An asparagine sits in a loop just past the end of a strand, offering hydrogen bonds through both its amide side chain and its backbone. It belongs to our target, a bacterial MBG domain-containing protein, and our starting nanobody reaches it with CDR3, its third binding loop. Every structure and every effect on binding here comes from computation, with nothing measured at the bench.

Here is the target: MSAANYDITCEQGATFSRKFTVNDNSTPPVARDLSTYSGRMQVRPDVDSSTALLDLLSTGGSPAITLNASGEIEITVTATATAALSQGGVYDLEIESGSGTVERVIQGNFILDKEVTR

And here is the starting nanobody: QVQLQESGGGLVQAGDSLRLSCAASGRTDNIYSMGWFRQAPGKEREFVAGIIVSSGGTHYADFVKGRFTISRDNVKNTVYLQMNSLKPEDTAVYYCAALVYIRIGNITISTIYWGQGTQVTVSS

Predicted structure:
């Protein structure tokens, strides 16, 4: 499987935000136009778990994932949602073109840095 | 996965010089370039200078050409910003940045790591 292994650390109880740019493989890399793409990121305790700890979408009224013509993917999880997490796990981020082609962009460990004060 | 630690900021007088340092640690093998940005109160963060790790090629914002020099110590994974002829307008928090590329089959993911910043204050 060829998705990049990229571990993410999320502070429990704080707003989580990460931004990536998706580029082609040219030299130098050129940002891809993602304006017609959708995105989904799931976090699970392990790959076989039937229950997601987070299920983030680029759709809806206040989407957790945004994608733009400059190839930027921005992921935001509210402090309320991160406070509700009890453990980390594994994640992947997928994007889907307007024609239905799905690409897994990144994957890795989702590391929850638990708050001591509650 | 890359940590950046700035140092060398402080309070100086107009016309003085100051040298900023930024040490990179962690997974530094994928760093394509390193550089400096700055942010003054009430303003957006702006590019100052950058250096490409593999070639040593440098680039400067127009407002700092001739006064600032960026350099890199390849062994220590450290970049420096020599700031000469400082002006009160150079007062800002200076941030080290590292641009990382990660190749995955037919795509390349890029992301920027940031340091916590170091304050530079230039009094008249």
């Amino acid at each position: 499987m060829s998705a990049a292994n990229y571990d993410i650390t999320c502070e429990q109880g704080a707003t989580f935000s990460r931004k990536f740019t998706v580029n082609d493989n040219s030299t130098p890399p050129v940002a891809r136009d993602l304006s017609t793409y959708s995105g989904r990121m799931q976090v699970r305790p392990d790959v076989d778990s039937s229950t997601a700890l987070l299920d983030l979408l680029s759709t809806g009224g206040s989407p957790a994932i945004t994608l733009n013509a400059s190839g930027e993917i921005e992921i935001t999880v509210t402090a309320t949602a991160t406070a509700a997490l009890s453990q980390g796990g594994v994640y992947d981020l997928e994007i889907e073109s307007g024609s239905g082609t799905v690409e897994r962009v990144i994957q890795g460990n989702f590391i929850l840095d638990k708050e001591v004060t509650r | 996965q890359v940590q950046l630690q700035e140092s060398g900021g402080g309070l100086v007088q107009a016309g003085d010089s100051l040298r900023l340092s930024c040490a990179a640690s962690g997974r530094t093998d994928n760093i394509y370039s390193m550089g400096w940005f700055r942010q003054a109160p009430g303003k957006e963060r702006e590019f100052v200078a950058g250096i490409i790790v593999s070639s040593g090629g440098t680039h400067y914002a127009d407002f700092v050409k001739g006064r600032f020099t960026i350099s890199r110590d390849n062994v220590k994974n450290t970049v420096y910003l020599q700031m000469n002829s400082l002006k009160p307008e150079d007062t800002a928090v200076y941030y080290c940045a590292a641009l990382v590329y990660i190749r995955i089959g037919n795509i390349t993911i890029s992301t920027i790591y940031w340091g916590q910043g170091t304050q530079v204050t230039v009094s008249s």

That asparagine is the target's N25. Leading up to it, the target's T21 and N23 pair backbone to backbone with the binder's S110 and T108, as neighbouring strands do in a sheet. We make each candidate from the running best, which for now is this starting design.

Our first candidate is T108->D + I109->L. The binder's T108 hydrogen-bonds to the target's N23 and N25 and rests against P29, while I109 lies on the target's F20, V22, V105 and I106. Computed binding goes down, and no reliable pose emerges. A charge beside proline or a reshaped side chain on that hydrophobic patch could be responsible.

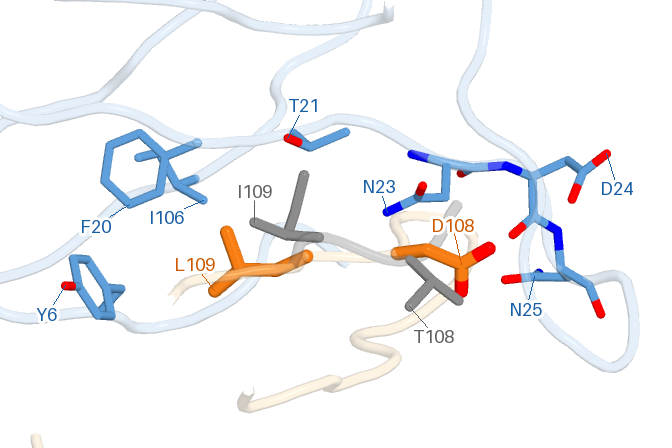
T108->D + I109->L is laid onto the earlier pose, with old side chains gray, new ones orange, and target residues, including F20, N23 and N25, blue. Only one of the repeated predictions is pictured each time, with dashes for its possible hydrogen bonds; the description keeps to bonds found in a majority of the models.

Next comes G105->S + T108->Y, where the glycine's backbone and the threonine both bond to the target's N25. Computed binding drops sharply, leaving the placement uncertain. Tyrosine may be too bulky here, or serine may bend the loop differently.

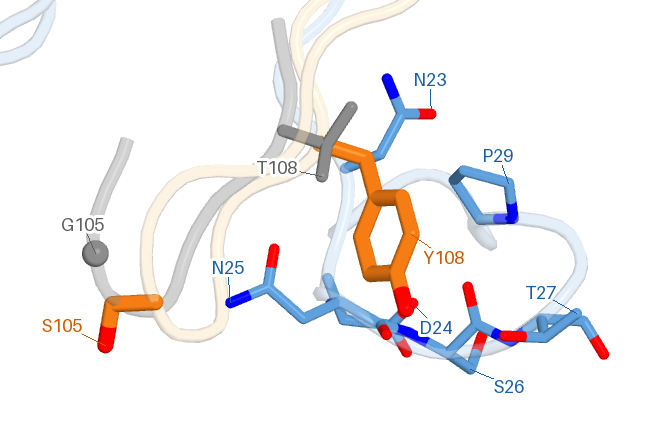
G105->S + T108->Y is laid onto the earlier pose near the target's N23, N25 and P29.

Now take G105->R + I107->L. The glycine has that bond to N25, and the isoleucine touches the target's V22, R32 and V105. Computed binding goes up, making this the running best. R105 keeps the backbone bond, L107 retains only V22, and the binder's R103 loses its packing against N25, so the contacts don't explain the gain.

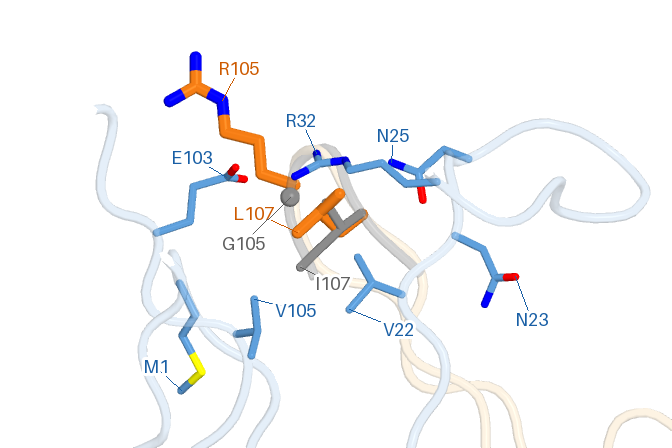
G105->R + I107->L appears with the target's V22, N25, R32 and V105.

With Y32->L + I112->W we move to the fringe: the binder's Y32, in CDR1, grazes the target's P28, and I112 grazes the target's R18. Computed binding falls a long way, and the complex has no dependable arrangement. Such light contacts hardly account for that, so perhaps one of these residues supports the nanobody's own loops.

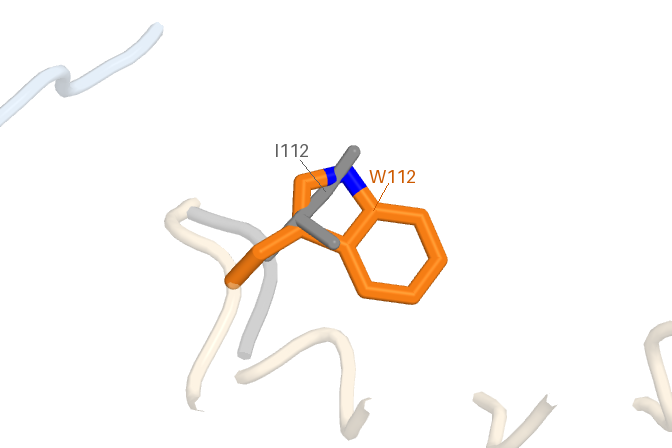
I112->W is shown, with no target residue near enough to draw.

What about I112->S + Y113->R? The isoleucine only brushes R18, but the tyrosine both packs against and hydrogen-bonds to the target's Y6. Computed binding holds about level, and the running best stays. S112 has no steady partner, R113 puts positive charge near the positive R18, and the binder's I109 leaves the target's I106. The contacts don't tell us why this costs so little.

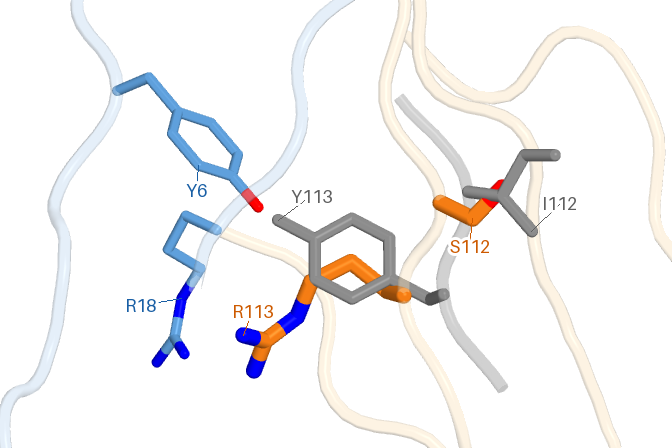
I112->S + Y113->R sits beside the target's Y6 and R18.

Then we have a single mutation, T108->I, at the threonine that bonds to the target's N23 and N25 and leans on P29. Up goes computed binding, and we carry the isoleucine forward. It keeps the backbone bonds to N23 and the contact with P29 but gives up the bonds to N25, which now pairs with the backbone of the binder's N106. The hydroxyl appears dispensable, and a medium-sized nonpolar side chain probably suits the proline ring better.

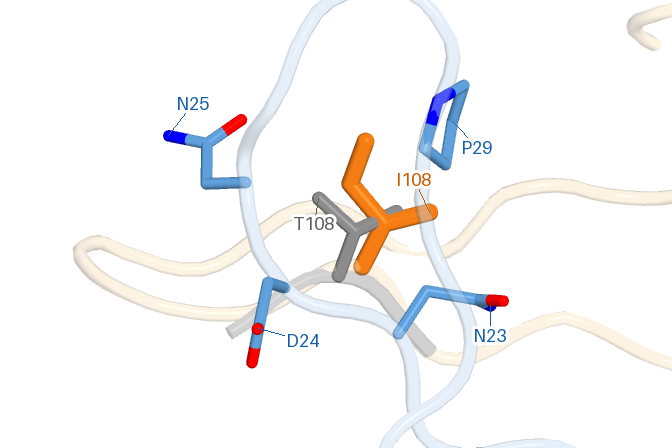
T108->I is drawn with the target's N23, D24, N25 and P29.

Another single mutation, I112->D, replaces the isoleucine that skims the target's R18. Computed binding plunges, and no trustworthy pose remains. You might expect aspartate to welcome a nearby arginine, so the contacts offer no explanation. Since serine was tolerated in an earlier pair, the charge itself may be unsettling the loop.

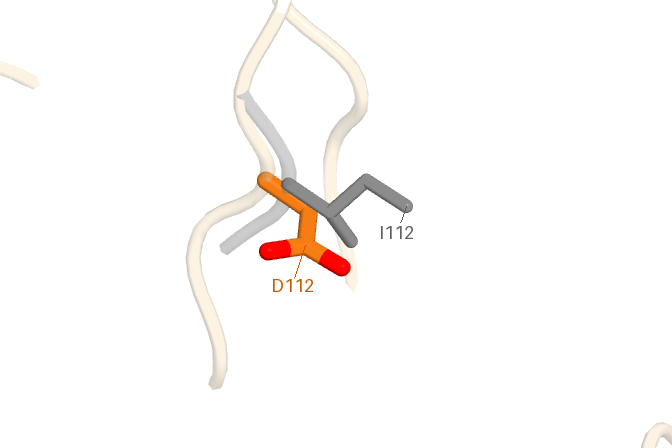
I112->D is shown without target residues, none being close enough.

Consider Y101->G + L107->V + S110->L. On the target, the tyrosine touches P29, the leucine touches V22, and the serine pairs with T21 and hydrogen-bonds to N23. The result is a steep fall in computed binding, with no clear pose. Glycine could loosen the loop, valine shortens the reach, and leucine removes a hydroxyl, but we can't divide the blame.

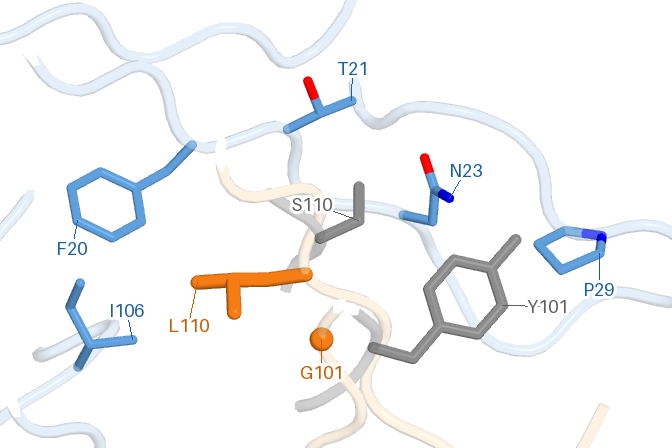
Y101->G + S110->L appears near the target's T21, N23 and P29.

In R105->W + I109->S, the arginine now only grazes the target's N25, while the isoleucine covers its F20, V22 and I106. Computed binding goes far down, and the nanobody can't be placed with confidence. A small polar serine would probably cover that patch poorly, though the tryptophan may contribute.

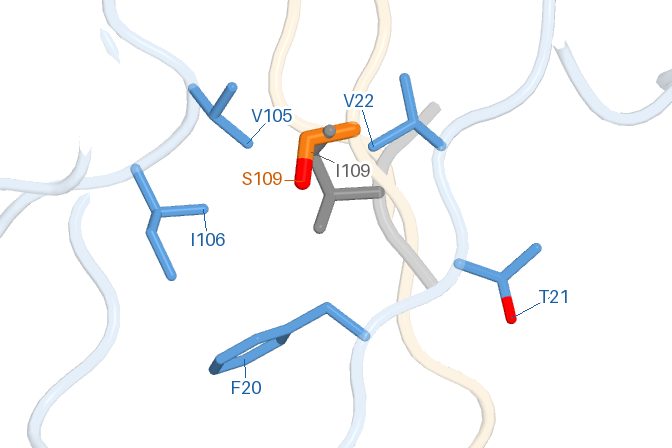
I109->S is shown with the target's F20, V22, V105 and I106.

We turn to I104->T + N106->R. The isoleucine lies against the target's A3 and A4, and the asparagine pairs with the backbone of N25. Computed binding rises, and both mutations join the running best. T104 keeps A4 and adds a backbone hydrogen bond to N25, R106 preserves the pairing, and the binder's I109 now reaches A4 too. Together they may seat the loop more snugly between N25 and the target's N-terminus.

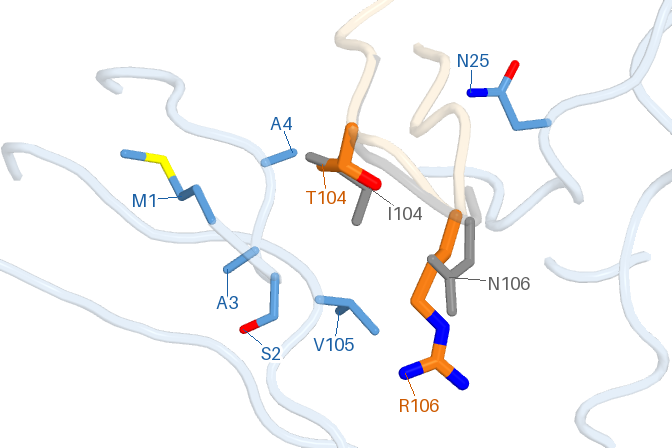
I104->T + N106->R is drawn with the target's S2, A3, A4 and N25.

The next candidate is Y101->Q + L107->Y + I108->M. On the target, the tyrosine touches P29, the leucine touches V22, and the isoleucine pairs with N23 while resting on N25 and P29. Computed binding goes up, so we keep all three.

Q101 has no lasting contact, and M108 holds the backbone pairing while packing against N23 and P29. Y107 spans the target's S2, V22 and V105 and hydrogen-bonds to its E103. The binder's R106 gains a salt bridge to that glutamate and T104 engages S2, although S110 loses its bond to N23 and T111 its packing on R18. Tyrosine plausibly suits a hydrophobic patch with an acidic rim, but no candidate tests it alone.

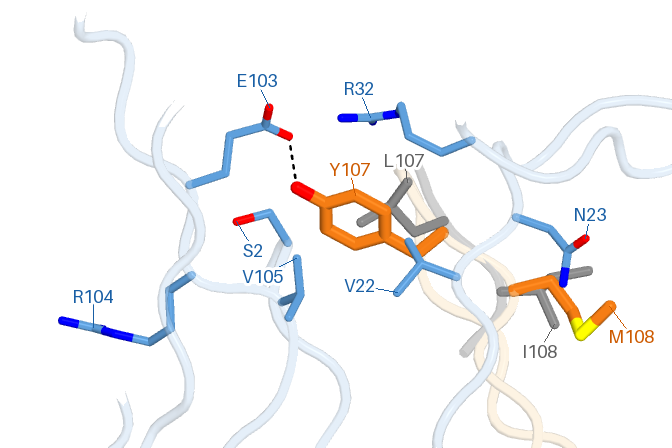
L107->Y + I108->M sits among the target's S2, V22, N23, E103 and V105.

Now try I102->E + R105->A + Y113->F. The isoleucine contacts the target's A4 and Y6, the arginine has a backbone bond to N25, and the tyrosine bonds to Y6 and lies against Y6 and R18. Computed binding is essentially unchanged, so we leave these behind. E102 keeps its packing and adds a backbone bond to Y6, A105 merely brushes N25, and F113 packs without the hydrogen bond. The binder's R27 also loses a salt bridge to the target's D7. Gains and losses seem to cancel.

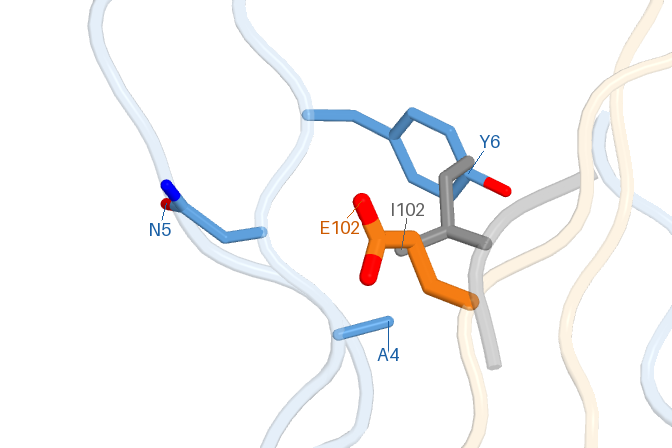
I102->E is shown beside the target's A4, N5 and Y6.

Y113->Q, on its own, removes the ring lying against the target's Y6 and R18. Computed binding stays about where it was, as does the running best. Glutamine hydrogen-bonds to R18, and the binder's T111 picks up Y6 as V100 lets go, while R27 and I112 lose their bonds to the target. This edge can apparently trade one set of contacts for another.

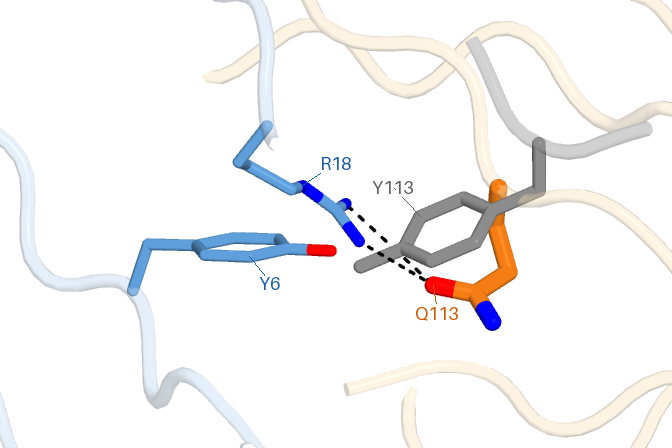
Y113->Q appears with the target's Y6 and R18.

In T111->V + I112->D, the threonine hydrogen-bonds to the target's R18 and the backbone of K19 and touches F20, and the isoleucine now has a backbone bond to R18. Computed binding goes down heavily. V111 packs against the target's Y6 and F20 without those bonds, and D112 finds no stable partner. Farther along the binder, Y107 and S110 gain hydrogen bonds, but R106 loses its pairing and its salt bridge. Aspartate is the likely suspect, having done harm alone, though the missing hydroxyl may matter too.

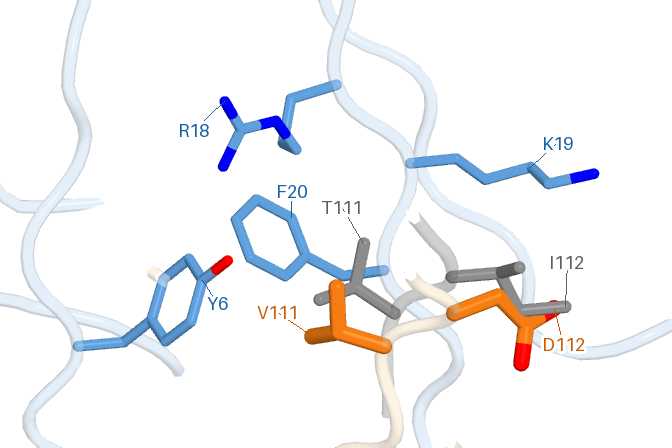
T111->V + I112->D is drawn with the target's Y6, R18, K19 and F20.

Then comes R27->W + I112->G. The arginine, in CDR1, forms the salt bridge to the target's D7, and the isoleucine has its backbone bond to R18. Computed binding declines. W27 packs against the target's Y6 and D7, glycine keeps the backbone bond, and the binder's Y107 slips off the target's S2. A ring may be a poor substitute for a charge pair, or glycine may make the loop too flexible.

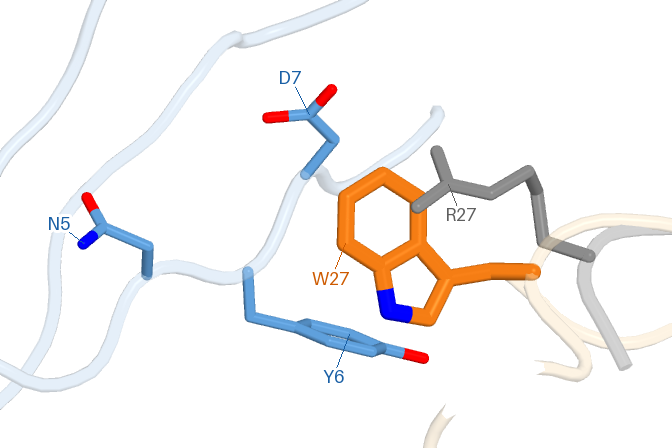
R27->W is shown near the target's N5, Y6 and D7.

So our overall best carries Y101->Q + I104->T + G105->R + N106->R + I107->Y + T108->M. Its computed binding is far above the start's, and its interface is predicted with confidence.

Here is its sequence: QVQLQESGGGLVQAGDSLRLSCAASGRTDNIYSMGWFRQAPGKEREFVAGIIVSSGGTHYADFVKGRFTISRDNVKNTVYLQMNSLKPEDTAVYYCAALVQIRTRRYMISTIYWGQGTQVTVSS

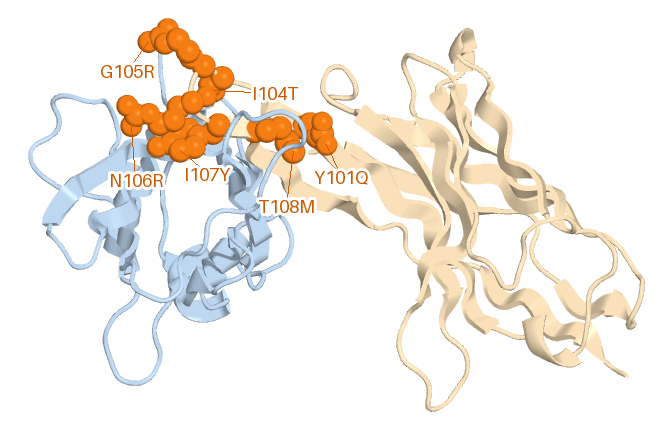
The whole final complex shows the target in pale blue, the binder in pale orange, and the side chains that differ from the start as orange spheres.

What does this target want? The predictions favor a CDR3 whose backbone runs along the target's strand, with binder positions 106, 108 and 110 pairing with N25, N23 and T21. The clearest side-chain preference is for a medium-sized nonpolar residue at 108, against the target's P29. From combined mutations, they also favor isoleucine at 109 over the target's F20 and V22, tyrosine at 107 and arginine at 106 toward its E103, threonine at 104 by its N-terminus, and small hydroxyl side chains at 110 and 111.

Binder position 113 is forgiving. The thing to avoid most clearly is aspartate at 112. With less certainty, the predictions also discourage aspartate or tyrosine at 108, a small polar residue at 109, and tryptophan at 112, however lightly that position seems to touch the target.